Biochemist: The target is an EthD domain-containing protein from Eurotiales: MGRVKILKMPVRAVLILYRKPGLSPEQFKTHCENHVQLIKRLTGDDSPLSHRRSYIARKELGNDDDKSKITTTERNPTTPAEVVVGQQSDFDFDAYAELTFASQEAVRAYRAKTQVPEIAAEIAADEEKFMDRAKMSIAFLGDIIENTKA

The starting minibinder is: SEAREIVELAKRDPIEAFDRAMELLRTKYKSPESLEKMRAYRRAMGKLKREGKLTPSLRYDAAAAIGLAFNELAEAGRGVEPPEVDMRDFFFFA

The two are predicted to dock like this:
């Protein structure tokens, strides 16, 4: 069996997403999930193999909360993250997403599709509803190594 | 430079900026590939404007699209001074 899968590593990227000021975490999530369906429709067969969204868990502080005793940030003044270790500022983003592609060629095909002007404009207009687009960041992931319990 | 002026104009009036870029691409630089792409952007953002969806943030997308077109011409030696652009558009992966 002469498959070339041992010479190809999936290409993965991570995106860090911040919600548009004024939105609740739930509004952001709802828009973001609709946006993913839009992207899938617009890119069709060029869509990633996998698109995973992970949303930071947050509380929404109300009038009954003693805000003087609750650490927040300027970015999330009423919606602190549920931090176990670290600082609130380490989790000012609202979601991180992972895109997985079969190859660099697949990445290029996806990028070529999303850069078609009509498609790019539609994607950008939809993002404007829910994302702080100036704060989005994207990076390639290197090796991905995982232990799983048998 | 005229490319820089058009990129800055896009931050205030993206439709007019596309019209000016298209005129330069048609007459001075004679780049039919870039012209076709600018026409598509102008059409797409014109539609957004008619629908009330052309937000201030999208002006930067217009500026980036115009700036990239002129930077490609500059890299091809077409005598355009490359403009500086704020690259906030969503090009996934180099």

Structural biologist: All the structures and binding effects here are computed, not measured.

Biochemist: Is binding better after Leu58Ser in the binder, or not?

Structural biologist: No, it's predicted to be worse. Leu58, on helix 4, rests against target Ala124, and with serine the binder can't be placed reliably. Serine is probably too short and polar to cover that surface.

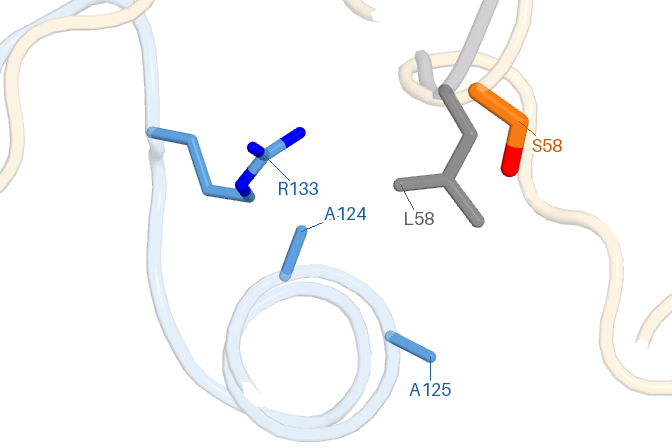
Leu58Ser laid onto the earlier pose, with the old side chain gray, the new one orange and target Ala124, Ala125 and Arg133 blue. Throughout, dashed lines are the polar contacts of just the one model drawn; the discussion ignores those that don't recur across predictions.

Biochemist: Is Ala44Phe worth synthesizing for tighter binding?

Structural biologist: No, I'd expect weaker binding. Ala44, on helix 3, grazes target Pro117, Glu118 and Ala121. The variant has no dependable pose, perhaps because a ring won't fit there.

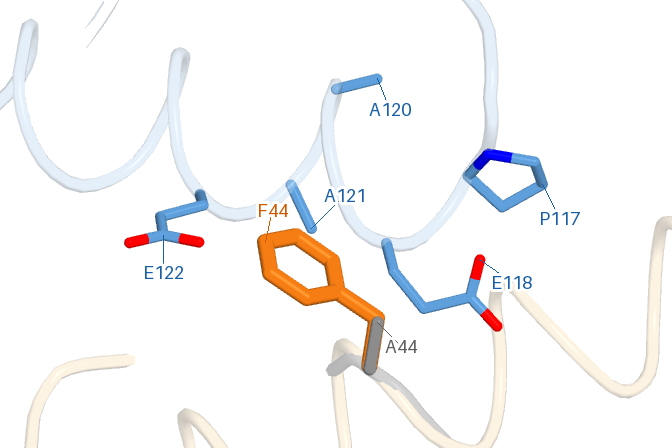
Ala44Phe overlaid on the earlier pose, near target Pro117, Glu118 and Ala121.

Biochemist: Would Arg43Pro+Leu58Phe be worth keeping?

Structural biologist: No, predicted binding declines, and the placement becomes uncertain. Proline removes the charge that pairs with target Glu118 and may distort helix 3, while phenylalanine may crowd target Ala124. Either could be responsible.

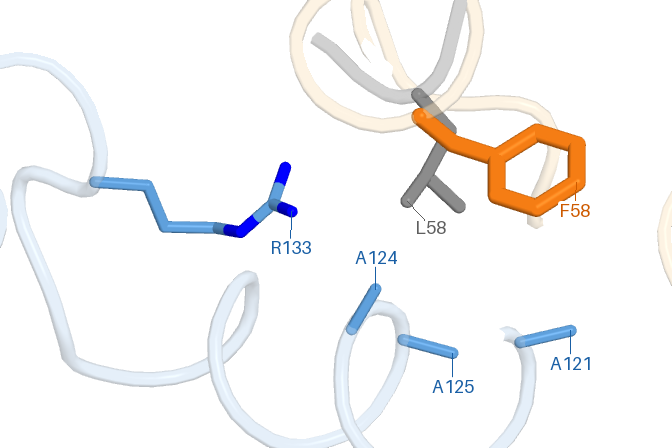
Leu58Phe overlaid on the earlier pose, near target Ala121, Ala124 and Ala125.

Biochemist: What's the expected outcome of Leu48Asn?

Structural biologist: Likely impaired relative to the baseline. Leu48, on helix 3, brushes target Ala121 and Ala125. No clear pose emerges with asparagine, whose polar amide presumably suits those methyl groups poorly.

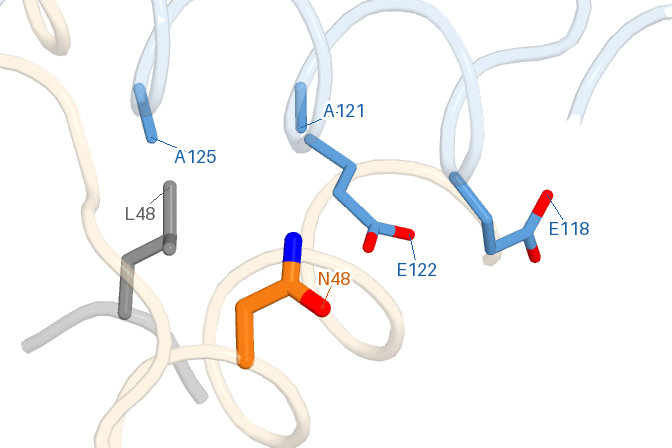
Leu48Asn overlaid on the earlier pose, near target Ala121 and Ala125.

Biochemist: Is binding better after Ala44Asn?

Structural biologist: No, it's modelled as worse, again without a trustworthy pose. Both polar and aromatic replacements lose, suggesting that space beside target Pro117 and Ala121 is limited.

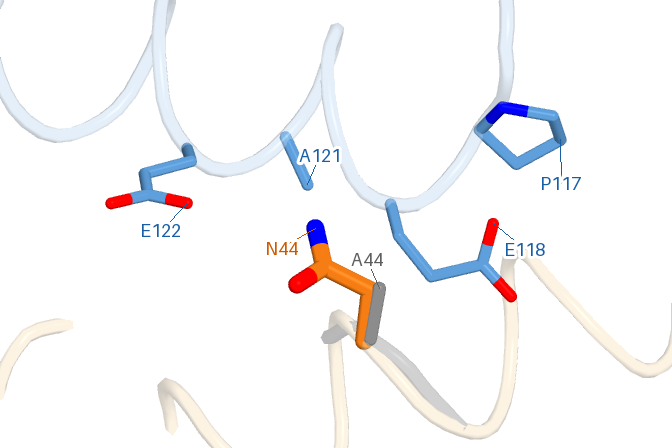
Ala44Asn overlaid on the earlier pose, near target Pro117, Glu118 and Ala121.

Biochemist: Is Tyr60Arg worth making?

Structural biologist: Likely yes. Predicted binding is far better, and this becomes the baseline. Neither residue at this helix 4 position touches the target consistently, so the contacts don't explain the gain.

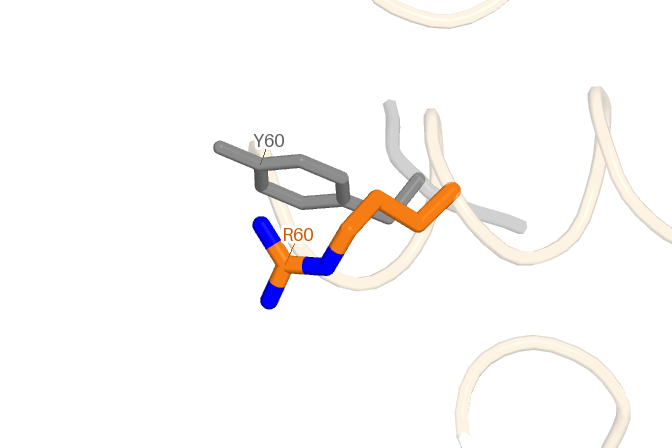
Tyr60Arg, with no target residue close enough to draw.

Biochemist: If I adopt Thr55Ser+Phe91Ser, is it worth keeping?

Structural biologist: Not especially; computed binding barely changes, so the baseline stays. Both are loop positions. Ser55 retains a hydroxyl and threonine's hydrogen bond to target Glu128. Phe91 lies against target Glu127 and Met136, whereas Ser91 only skims target Ala124 and Arg133.

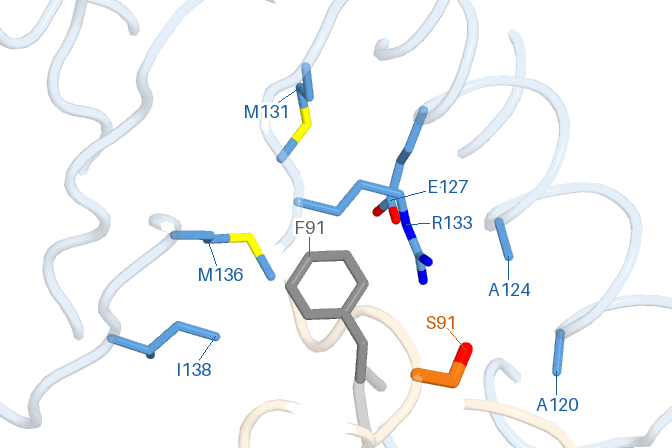
Phe91Ser, with target Ala124, Glu127, Arg133 and Met136.

Biochemist: How should Asp89Tyr+Phe92Gly compare with the baseline?

Structural biologist: It's predicted to improve, and both mutations carry forward. In the binder's tail, Asp89 has no stable partner, but Tyr89 lies against target Arg133. Gly92 gives up phenylalanine's faint contact with target Thr114 and Ala120. Elsewhere, binder Tyr41 gains a hydrogen bond to the backbone of target Gln115, and binder Arg88 and Phe90 settle against target Ala134 and Gln115, respectively. This variant alone can't apportion the credit.

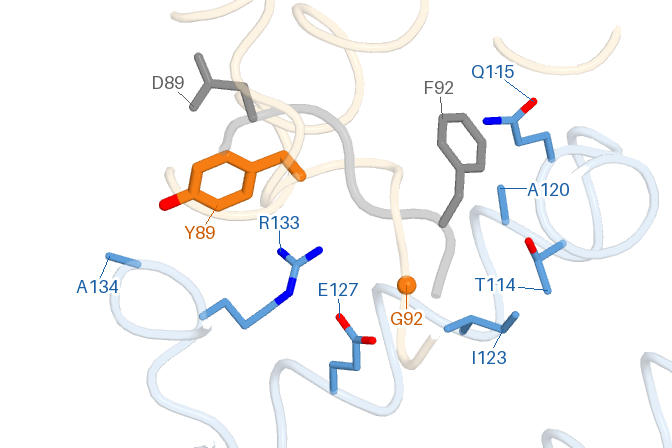
Asp89Tyr+Phe92Gly, with target Thr114, Ala120 and Arg133.

Biochemist: Does Ser57Arg+Leu58Tyr bind better, or not?

Structural biologist: It's predicted to be far worse, with no reliable placement. On helix 4, Ser57 hydrogen-bonds to target Glu128 and Arg133, and Leu58 covers target Ala124 and Ala125. Both replacements may be too bulky, and arginine could repel target Arg133, but I can't separate their effects.

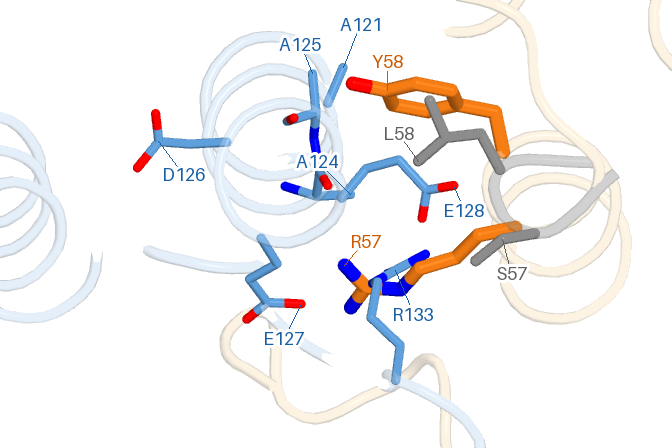
Ser57Arg+Leu58Tyr overlaid on the earlier pose, near target Ala124, Ala125, Glu128 and Arg133.

Biochemist: Is Phe91Tyr worth synthesizing?

Structural biologist: Probably not; modelled binding looks unchanged. The ring stays on target Ile138 and exchanges target Arg111 for Met136, apparently an even trade.

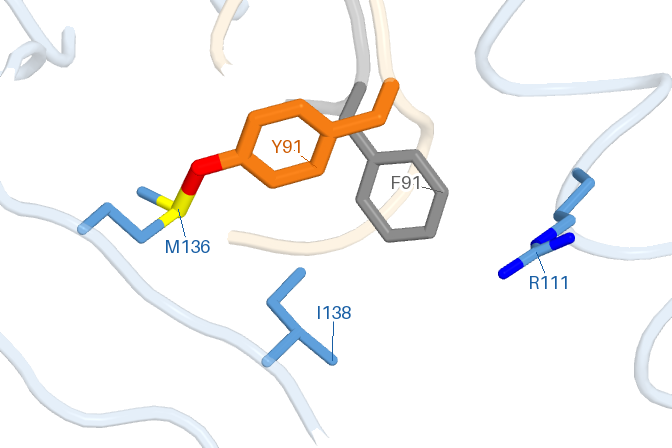
Phe91Tyr, with target Arg111, Met136 and Ile138.

Biochemist: Would Phe91Ser alone be worth keeping?

Structural biologist: Yes, predicted binding improves, making this the baseline. The ring's packing against target Arg111 and Ile138 gives way to a backbone hydrogen bond with that arginine. Binder Gly92 adds a backbone bond to target Thr114, and binder Phe93 reaches target Val107. A smaller residue may let the tail lie closer. The earlier pairing with Thr55Ser shows no gain, so the benefit may depend on the altered tail.

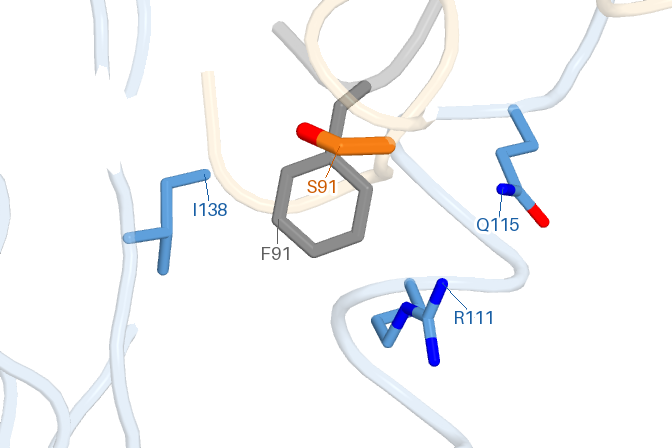
Phe91Ser, with target Arg111, Gln115 and Ile138.

Biochemist: What do you expect from the reversion Tyr89Asp?

Structural biologist: Weaker predicted binding, so tyrosine stays. Aspartate loses the contact with target Arg133, despite their opposite charges. Binder Arg88, Phe90 and Phe93 also lose contacts with target Ala134, Gln115 and Val107, respectively. The ring lying against arginine seems to steady the whole tail.

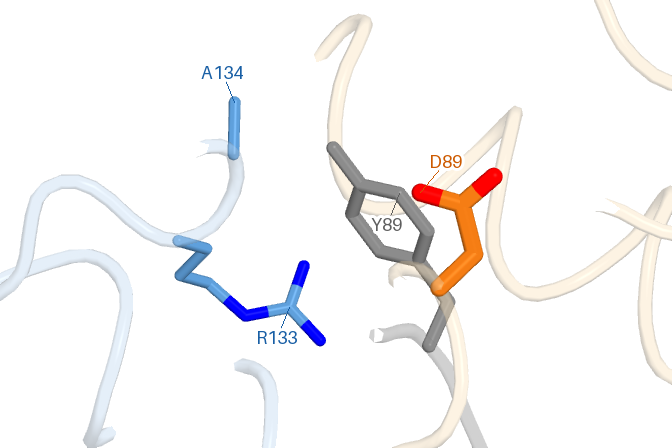
Tyr89Asp, with target Arg133 and Ala134.

Biochemist: Is binding better after Tyr41Ile?

Structural biologist: No, it's computed to be far worse. Tyr41, on helix 3, spans target Pro117 and Ala120, while isoleucine reaches only the proline. Binder Phe93 also comes away from target Val107 and Phe140, so the longer aromatic side chain may help seat the tail too.

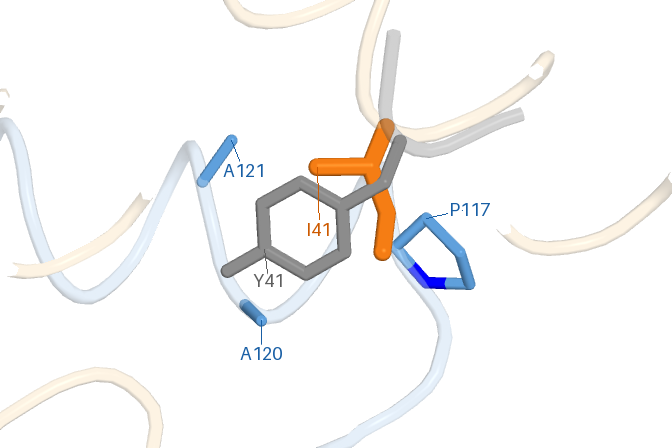
Tyr41Ile, with target Pro117, Ala120 and Ala121.

Biochemist: Is Leu48His worth making for tighter binding?

Structural biologist: No, it's expected to bind worse. Histidine brushes target Ala121 and Ala125 as leucine does, and binder Phe93 and Ala94 even gain contacts with target Tyr110 and Ile39. The contacts don't account for the decline, though, as with asparagine, polarity may be unwelcome here.

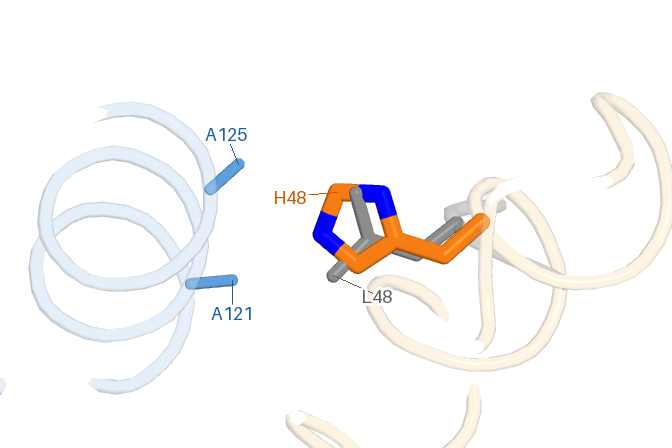
Leu48His, with target Ala121 and Ala125.

Biochemist: Would the reversion Gly92Phe be worth adopting?

Structural biologist: No, modelled binding declines. Glycine's backbone hydrogen bond to target Thr114 is replaced by glancing contacts with target Tyr110, Thr114 and Gln115. Glycine's flexibility probably permits a close approach that the ring obstructs.

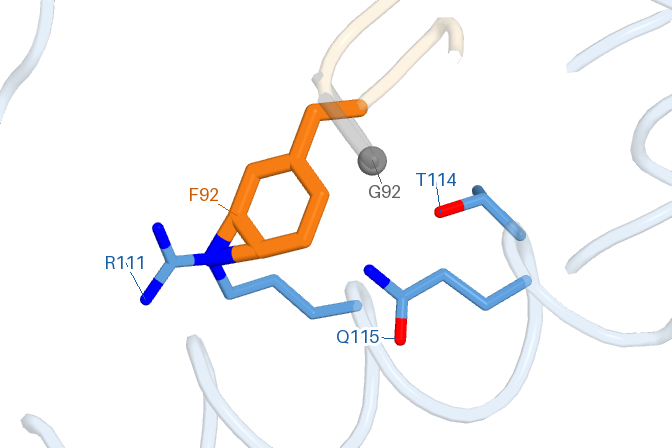
Gly92Phe, with target Arg111, Thr114 and Gln115.

Biochemist: What's the expected outcome of Met45Phe?

Structural biologist: Likely improved, and it becomes the baseline. Met45, on helix 3, has no lasting target contact, while phenylalanine just reaches target Ala121. Binder Leu48 now sits against that alanine, and binder Phe93 gains packing with target Ala13 and a backbone hydrogen bond to target Tyr110. The benefit may therefore be largely indirect.

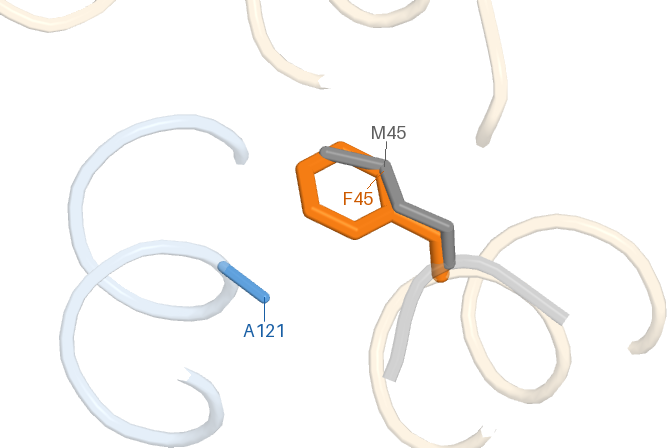
Met45Phe, with target Ala121.

Biochemist: Is binding better after Ser34Leu, or not?

Structural biologist: Not better; the prediction is about the same, so serine stays. Neither residue at this helix 3 position engages the target consistently.

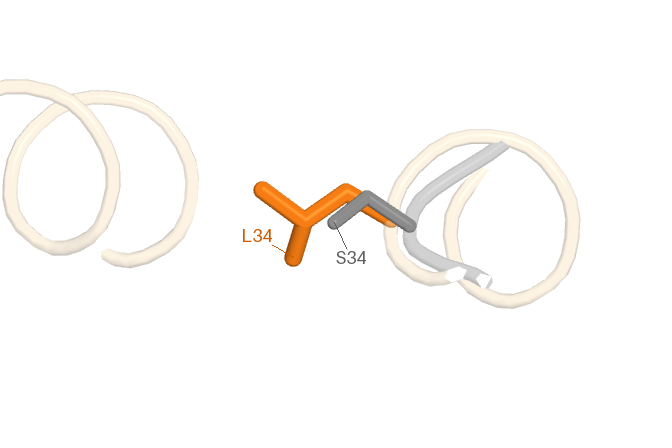
Ser34Leu, with no target residue close enough to draw.

Biochemist: Which design ranks best overall?

Structural biologist: Met45Phe+Tyr60Arg+Asp89Tyr+Phe91Ser+Phe92Gly, which has a confidently modelled interface and is predicted to bind far better than the start. Its sequence is: SEAREIVELAKRDPIEAFDRAMELLRTKYKSPESLEKMRAYRRAFGKLKREGKLTPSLRRDAAAAIGLAFNELAEAGRGVEPPEVDMRYFSGFA

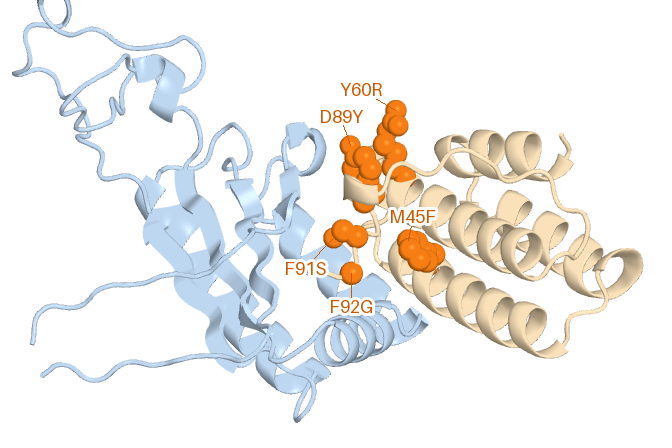
The final complex, with the target pale blue, the binder pale orange and side chains that differ from the start as orange spheres.

Biochemist: So what does this target want from a binder?

Structural biologist: The predictions favor a close, mostly nonpolar fit along the target helix from Pro117 to Ala125. On the binder, that means tyrosine at 41, a small alanine at 44, phenylalanine at 45 and leucines at 48 and 58. Polar contacts flank this patch: binder Arg43 and Asp61 form salt bridges with target Glu118 and Arg133, while binder Thr55 and Ser57 hydrogen-bond to target Glu128. Arginine is strongly favored over tyrosine at 60, for unclear reasons.

In the tail, they favor tyrosine at 89 against target Arg133, and small residues at 91 and 92 that allow backbone hydrogen bonds, with binder Phe93 nestled among target Ala13, Val107, Ile138 and Phe140. They argue against enlarging 44, putting polar residues at 48 or 58, trading the ring at 41 for isoleucine, adding bulk at 57 and 58 together, and restoring phenylalanine at 91 or 92.